The target is ethylmalonyl-CoA decarboxylase.

Target sequence: MKDLRLEIDGGVATLVIDRPQARNALARQTMRELDDALGSIHETGARVLVIRGAGERAFCAGGDLKELENIRSEAGAADMAREMRTTLDRIPQLRIPVIAALNGDAFGGGAELAVACDFRVAARHARIGFAQISLGLMPAWGASERLAALVGRGHALYMLFTGEVMSAAKARKLGLVEAVCPTESFDDALRNLAQTIATAPEAALAGIKASVNAVRPHHNPEFADDTIAAFAKTWADPAHWDAVEKMERQRRKK

Starting minibinder: MIDLDKIIDEVHESIENGTFSEDAQYYQKLLQMVAIGGLDPDELEEQTEGMSDEEVLQFVKDFFDE

This is the structural model for those sequences.
């Protein structure tokens, strides 16, 4: 692995997104490495998986826009979204708990990764936001339905329509994250929590996760395809590319 | 110096107080620009080093004004 690191200690596997110069944004190589790591995590013997970013500033800033802007077609955008949805859909299928450890900011596709995990523990300084609307986009990787399940329809729509960036404390109040720890003790609290969970019998962990996940909204079989198609339309829309151009002009004004 | 946590709180309070002031709208634009990767928080801190809260607000307004 080049963009990710996998560390194993006492039954806990920690998958670290290690692109701090890019605020842990997901390039296509990073996405492929994530898919490979999730697909093979059972081979490690891990009892718990923790996903986090390197450093203290960012969990994951989203998709790598410099790279993703090279996708110019609606079909290419749909393909990218389908691939990443398939990768994130591995997470609820894993037999072990998966913790999103929000060591820092989770934005866009990074926030989508966080809500794809079984639960989230955030450092107090972490910020969370689904600001895709500012680029004329809806979420690409399945956050709409996951967010609605976590916080309810009204809060989900408010977050997605406004692009609100929120504190960890507010996210906890809304049910978006399950725990918030002081920044200075975050690493220790996370380690202790993950290792405590890892002492539980494998059958109990797997049984709990499978039974909770069996309680899900009724969907027709075309739900994912319809959602991918809707995202791809927003990607191809001139409004998206106008927003990208405006962002680049504003960056140059400094 | 820019303090994104303080800015988040000011936007939240402005909305909840029923005002959603012009100042808060500028701060929201800044937060969204950071969240989409359009601005680097470290560079913002460097550029605003030594600025008072009033100077930071003016910096943000100047950034977004045409």
């Amino acid at each position: 692995m080049k963009d990710l690191r996998l560390e194993i200690d006492g039954g806990v596997a920690t998958l670290v997104i290690d692109r701090p110069q890019a605020r842990n944004a997901l390039a296509r190589q990073t996405m492929r490495e994530l898919d490979d790591a999730l697909g093979s995590i059972h081979e490690t013997g891990a009892r718990v998986l923790v996903i986090r970013g390197a450093g203290e500033r960012a969990f994951c800033a989203g998709g790598d826009l410099k790279e993703l802007e090279n996708i110019r077609s609606e079909a290419g955008a749909a393909d990218m979204a389908r691939e990443m949805r398939t990768t994130l859909d591995r997470i609820p299928q894993l037999r072990i708990p998966v913790i999103a450890a929000l060591n820092g900011d989770a934005f866009g596709g990074g926030a989508e990764l966080a809500v794809a995990c079984d639960f989230r523990v955030a450092a107090r300084h972490a910020r969370i936001g689904f600001a895709q609307i500012s680029l004329g986009l809806m979420p690409a990787w399945g956050a709409s339905e996951r967010l609605a399940a976590l916080v309810g329809r009204g809060h989900a729509l408010y977050m997605l329509f406004t692009g609100e960036v929120m504190s960890a404390a507010k996210a906890r109040k809304l049910g978006l994250v399950e725990a918030v720890c002081p920044t200075e003790s975050f690493d220790d609290a996370l380690r202790n929590l993950a290792q405590t969970i890892a002492t539980a019998p494998e059958a109990a962990l797997a049984g709990i996760k499978a039974s909770v996940n069996a309680v899900r909204p009724h969907h027709n079989p075309e739900f994912a395809d319809d959602t991918i198609a809707a995202f791809a339309k927003t990607w191809a829309d001139p409004a998206h590319w106008d927003a990208v151009e405006k962002m680049e002009r504003q960056r140059r004004k400094k | 110096m820019i303090d994104l946590d303080k800015i988040i709180d000011e936007v939240h309070e402005s909305i909840e107080n029923g005002t959603f002031s012009e100042d808060a709208q500028y701060y929201q634009k800044l937060l969204q620009m950071v969240a989409i990767g359009g601005l680097d928080p470290d560079e913002l801190e460097e550029q605003t080093e030594g600025m008072s809260d009033e100077e930071v607000l003016q910096f943000v307004k100047d950034f977004f004004d045409e």

All structures and binding effects described here come from computation rather than experiment.

What does A35->L, in the binder's second helix, do to the starting design?

Result: The substitution is predicted to be severely damaging. A35 rests against the target's F107, whereas with leucine the binder cannot be placed reliably on the target. The site probably lacks room for the larger side chain, and alanine stays.

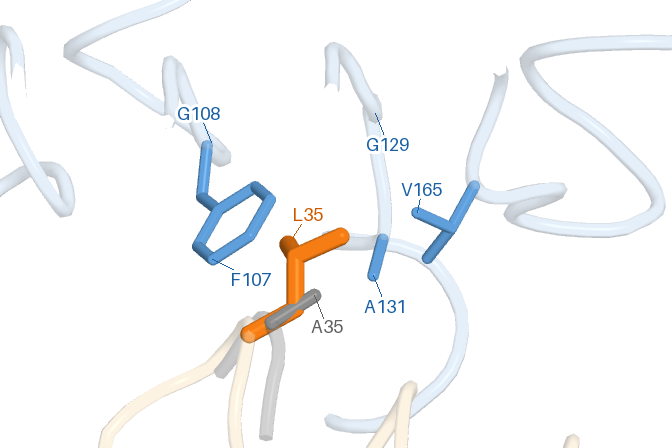
A35->L near the target's F107, A131 and V165, with the old side chain gray, the new one orange and target residues blue. These views use one predicted model apiece and draw its polar contacts as dashes; the text goes by what most predictions agree on, which may be fewer bonds.

What if Q32->N shortens a side chain in the same helix?

Result: This is predicted to be tolerated, without a gain. Both amides hydrogen bond to the target's S134 and the backbone of its T162, so the shorter one seems able to do the same job. Q32 is retained.

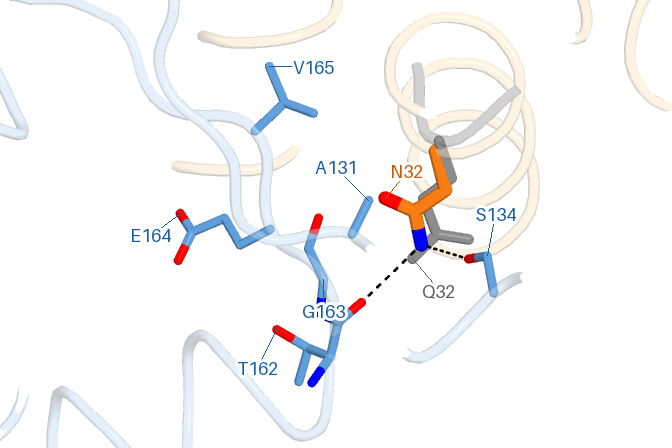
Q32->N beside the target's A131, S134 and T162.

How does E43->L, in the third helix, fare?

Result: Predicted binding is about the same. Neither glutamate nor leucine keeps a steady contact with the target, which may explain why losing the charge matters little. The substitution is not kept.

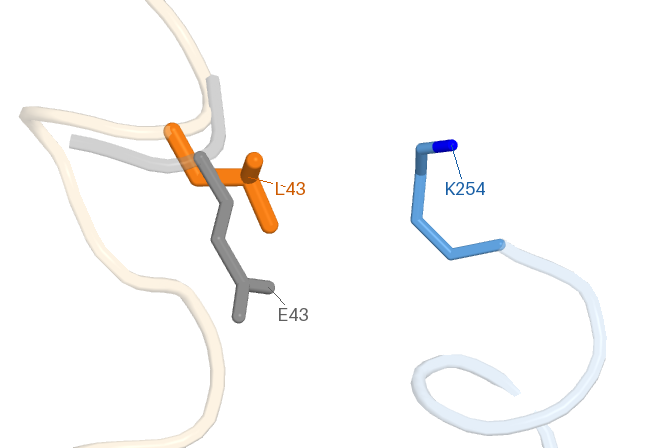
E43->L with the target's K254.

What happens when P41->E puts a charge in the third helix?

Result: The substitution is predicted to boost binding. Proline lies against the target's R23, while glutamate forms salt bridges with its R57 and R127. Pairing with these arginines apparently outweighs the nearby negative charge of the target's D105. This variant becomes the best design so far.

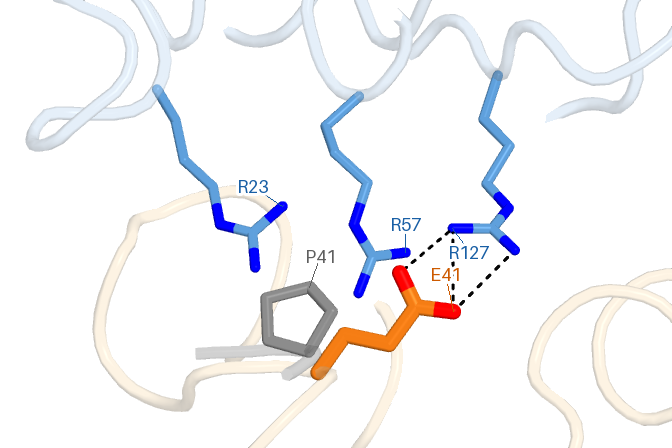
P41->E among the target's R23, R57 and R127.

With E41 in place, what does I15->T do in the binder's first helix?

Result: This variant is expected to be a stronger binder, and T15 is carried forward. Both side chains only graze the target's Y158. Elsewhere, binder Q32 settles against target A131, and binder D42 loses its salt bridge to target R23. These contacts do not readily explain the gain.

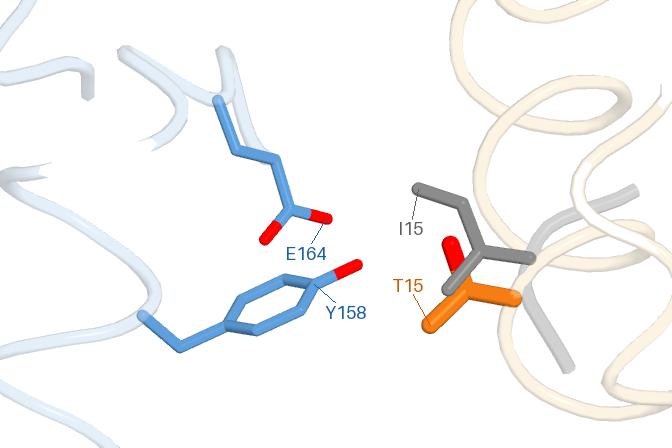
I15->T near the target's Y158 and E164.

How does the polar substitution I36->N, in the second helix, compare?

Result: It is predicted to be tolerated, with no advantage. Isoleucine nestles against the target's A131, S134, L135 and M247. Asparagine loses M247 but still touches A131 and L135, and it hydrogen bonds to S134 and the A131 backbone. The new bonds plausibly offset the lost packing. I36 stays.

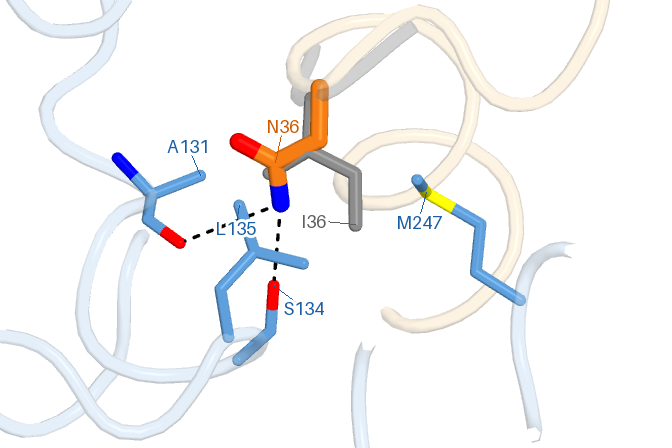
I36->N among the target's A131, S134, L135 and M247.

What comes of H12->N in the first helix?

Result: The substitution is predicted to be advantageous. Histidine touches and hydrogen bonds to the target's K170. Asparagine still lies against K170, but bonds instead to the target's E164 and the backbone of its V165 and S167. The binder's V11 and T15 also come to rest on E164, with T15 hydrogen bonding to it. The compact amide, both a donor and an acceptor, seems to seat the helix against this target loop. This is now the best design so far.

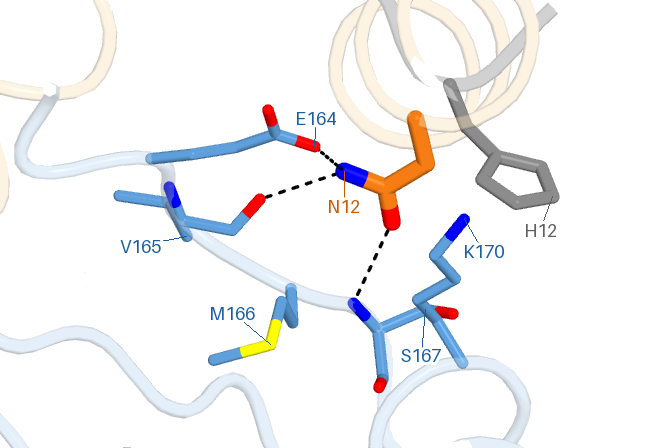
H12->N beside the target's E164, V165, S167 and K170.

How does Q32->N behave in this updated design?

Result: Again it is predicted to be neutral. Both residues touch the target's A131 and bond to the backbone of its T162, and asparagine adds a hydrogen bond to target S134. Losses elsewhere may cancel that addition: binder Q28 leaves target E164, and the backbone of binder V34 lets go of target R23. Q32 remains.

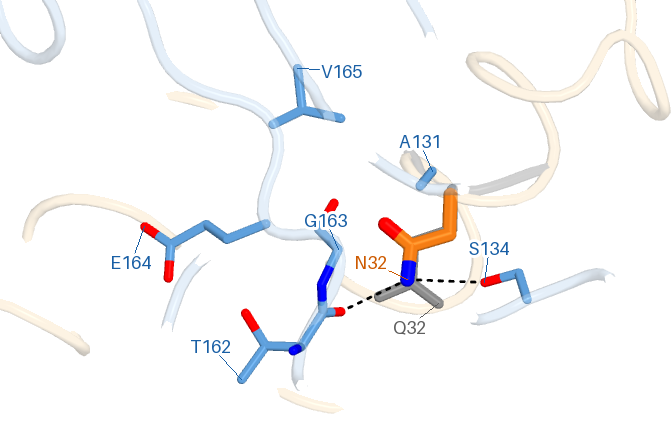
Q32->N with the target's A131, S134, T162 and E164.

What if N12->L replaces the first-helix amide with a hydrocarbon of similar size?

Result: A far weaker binder is expected. Leucine still touches the target's K170, but its side chain cannot make asparagine's hydrogen bonds to target E164, V165 and S167. Binder V11 and T15 also stop packing against E164. Because size changes little, the polar bonding is probably what matters, and N12 is kept.

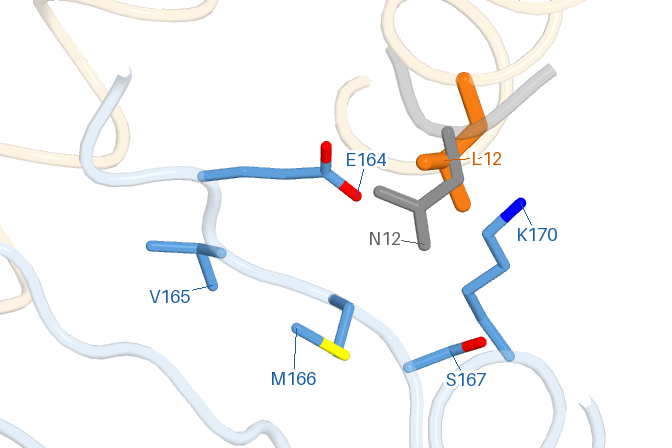
N12->L beside the target's E164, V165, S167 and K170.

What is the effect of F20->V, in the loop after the first helix?

Result: It is predicted to diminish binding, so F20 stays. Phenylalanine only brushes the target's Y158, and valine has no lasting target contact. Although other contacts appear, binder T15 loses its hydrogen bond to Y158 and binder V11 leaves target E164. The ring may therefore help position the first helix.

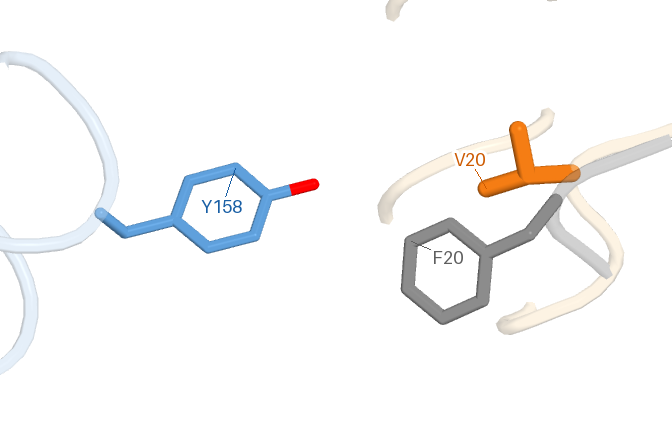
F20->V near the target's Y158.

How does the design respond to L31->F in the second helix?

Result: This substitution is predicted to be damaging and is dropped. Either side chain lies against the target's V165, but with phenylalanine, binder D5 loses its salt bridge to target R127, and binder V11 and N12 lose their contacts with target E164. The bulkier ring may shift the first helix, at a cost that new contacts elsewhere do not repay.

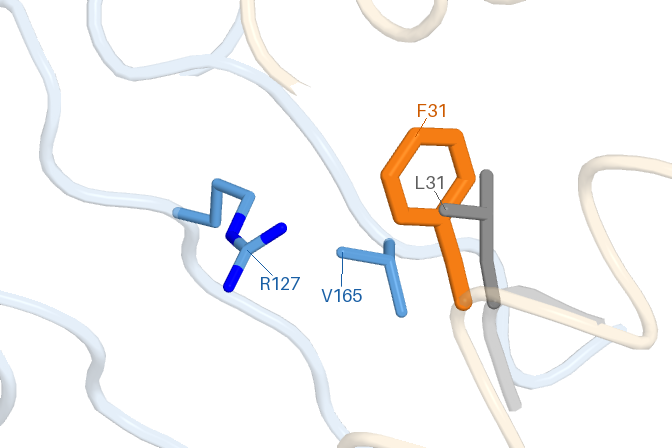
L31->F with the target's R127 and V165.

What about F63->E in the fourth helix?

Result: The change is predicted to be tolerated, but brings no gain and is not kept. Phenylalanine leans on the target's Q250 and bonds through its own backbone to target K253, while glutamate only skims both. Those contacts may contribute little, or a new backbone hydrogen bond from binder G37 to target R251 may compensate.

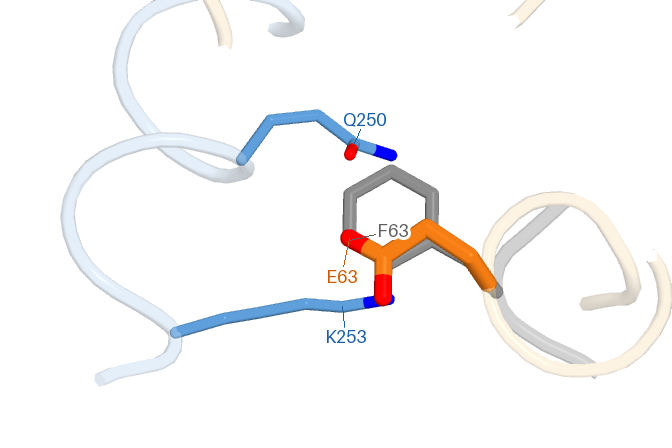
F63->E near the target's Q250 and K253.

What happens when N12->Y puts a large polar ring in the first helix?

Result: The variant is expected to be a weaker binder than the best design so far. Tyrosine touches the target's K170 and hydrogen bonds to its K173, but gives up the bonds to target E164, V165 and S167. Binder T15 also loses its bonds to target Y158 and E164. Reaching K173 seems a poor exchange for that network, and N12 stays.

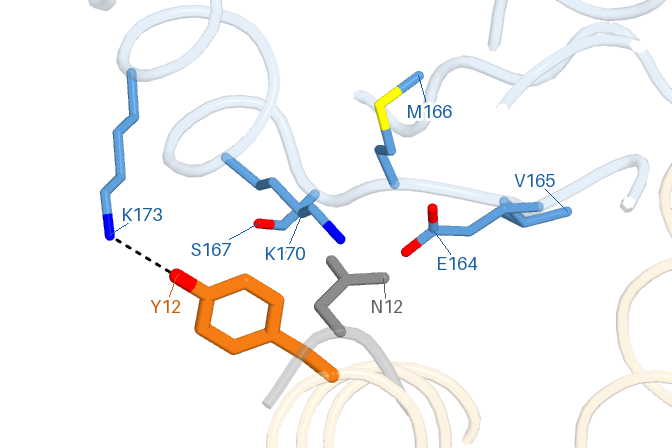
N12->Y beside the target's E164, S167, K170 and K173.

What does removing a third-helix charge with E43->Q do?

Result: Binding is predicted to be essentially unchanged. In the best design so far, E43 forms a salt bridge with the target's K254, whereas glutamine holds no steady contact. That bridge appears dispensable, though the substitution is not adopted.

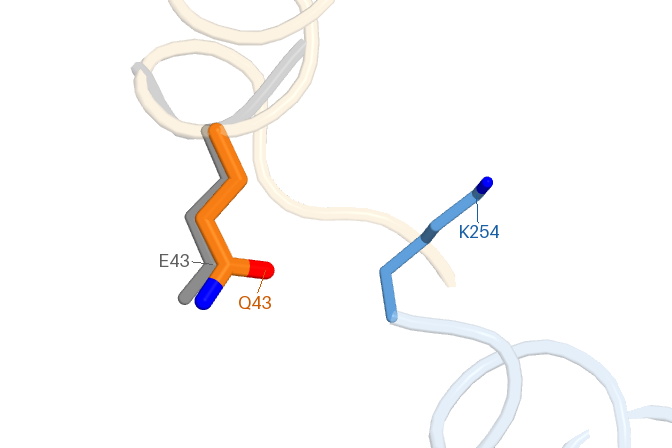
E43->Q with the target's K254.

And what does adding a charge one turn along, with Q47->E, do?

Result: This too is predicted to be neutral. Glutamine hardly reaches the target's K254, while glutamate lies against it and forms a salt bridge. A lysine at the end of the chain is probably mobile and exposed to water, so pairing with it may earn little. Q47 is retained.

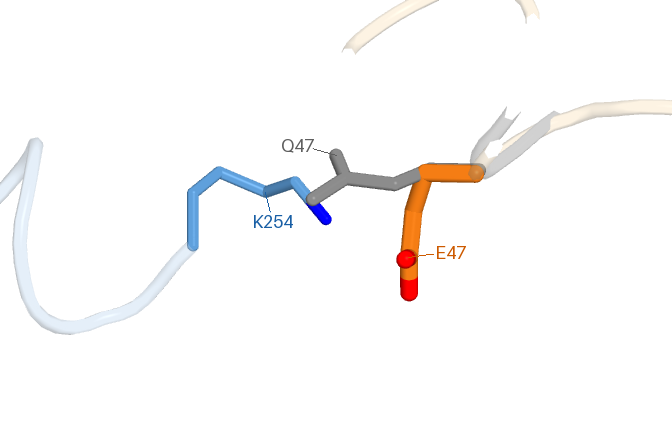
Q47->E with the target's K254.

What follows when T15->V swaps a hydroxyl for a methyl group in the first helix?

Result: The substitution is predicted to diminish binding. Threonine now touches and hydrogen bonds to the target's Y158 and E164, while valine keeps only the packing against Y158. Binder N12 also loses its bonds to target E164 and V165. Since the shapes are similar, the hydroxyl is the likely difference, which also fits threonine's earlier advantage over isoleucine. T15 stays.

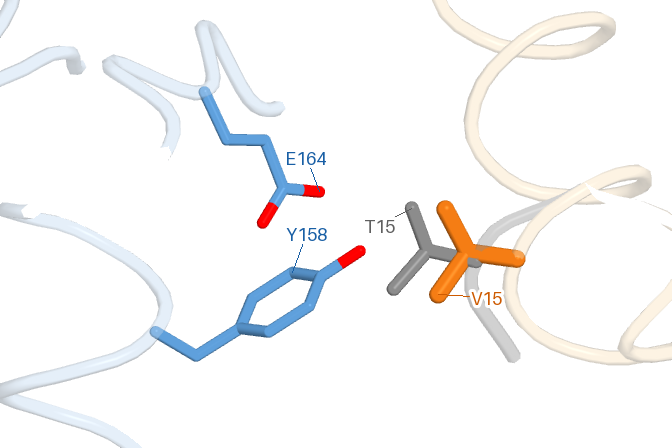
T15->V near the target's Y158 and E164.

How does shortening a third-helix acid with E43->D turn out?

Result: It is predicted to be tolerated, with no benefit, and E43 remains. Aspartate loses the salt bridge to the target's K254 and finds no other steady partner. As with leucine and glutamine, the choice of side chain here seems to matter little.

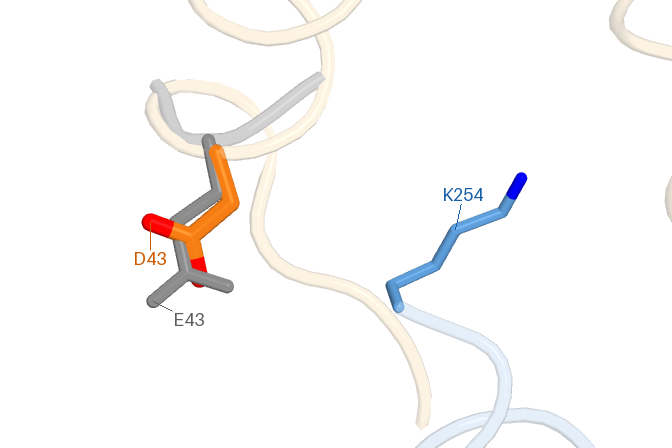
E43->D with the target's K254.

The best design overall carries H12->N/I15->T/P41->E. It is expected to be a much stronger binder than the starting design, and its interface is predicted with confidence.

Final sequence: MIDLDKIIDEVNESTENGTFSEDAQYYQKLLQMVAIGGLDEDELEEQTEGMSDEEVLQFVKDFFDE

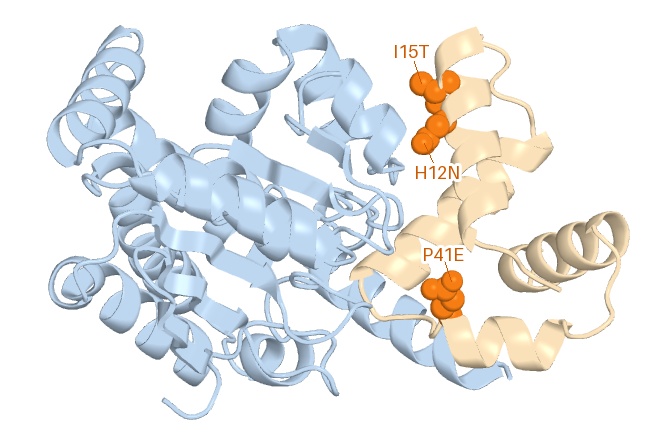
The final complex, with the target pale blue, the binder pale orange and the side chains changed by H12->N/I15->T/P41->E as orange spheres.

What does this target want from a binder? The predictions favor small polar side chains facing the target's Y158 and its loop from E164 to S167, namely asparagine at binder position 12 and threonine at 15. They also favor glutamate at 41, within reach of the target's R127. In the second helix, they favor modest hydrophobic side chains, with A35 against target F107 and L31 against target V165, while the binder's F20 seems to lend indirect support.

The predictions argue against extra bulk at binder positions 31 and 35, leucine or tyrosine at 12, a purely hydrophobic residue at 15, and trimming F20 to valine. Positions 32 and 36 accept an asparagine that hydrogen bonds to the target. The substitutions tried at 43, 47 and 63, near the target's C-terminal end, make little predicted difference, even when they add a salt bridge.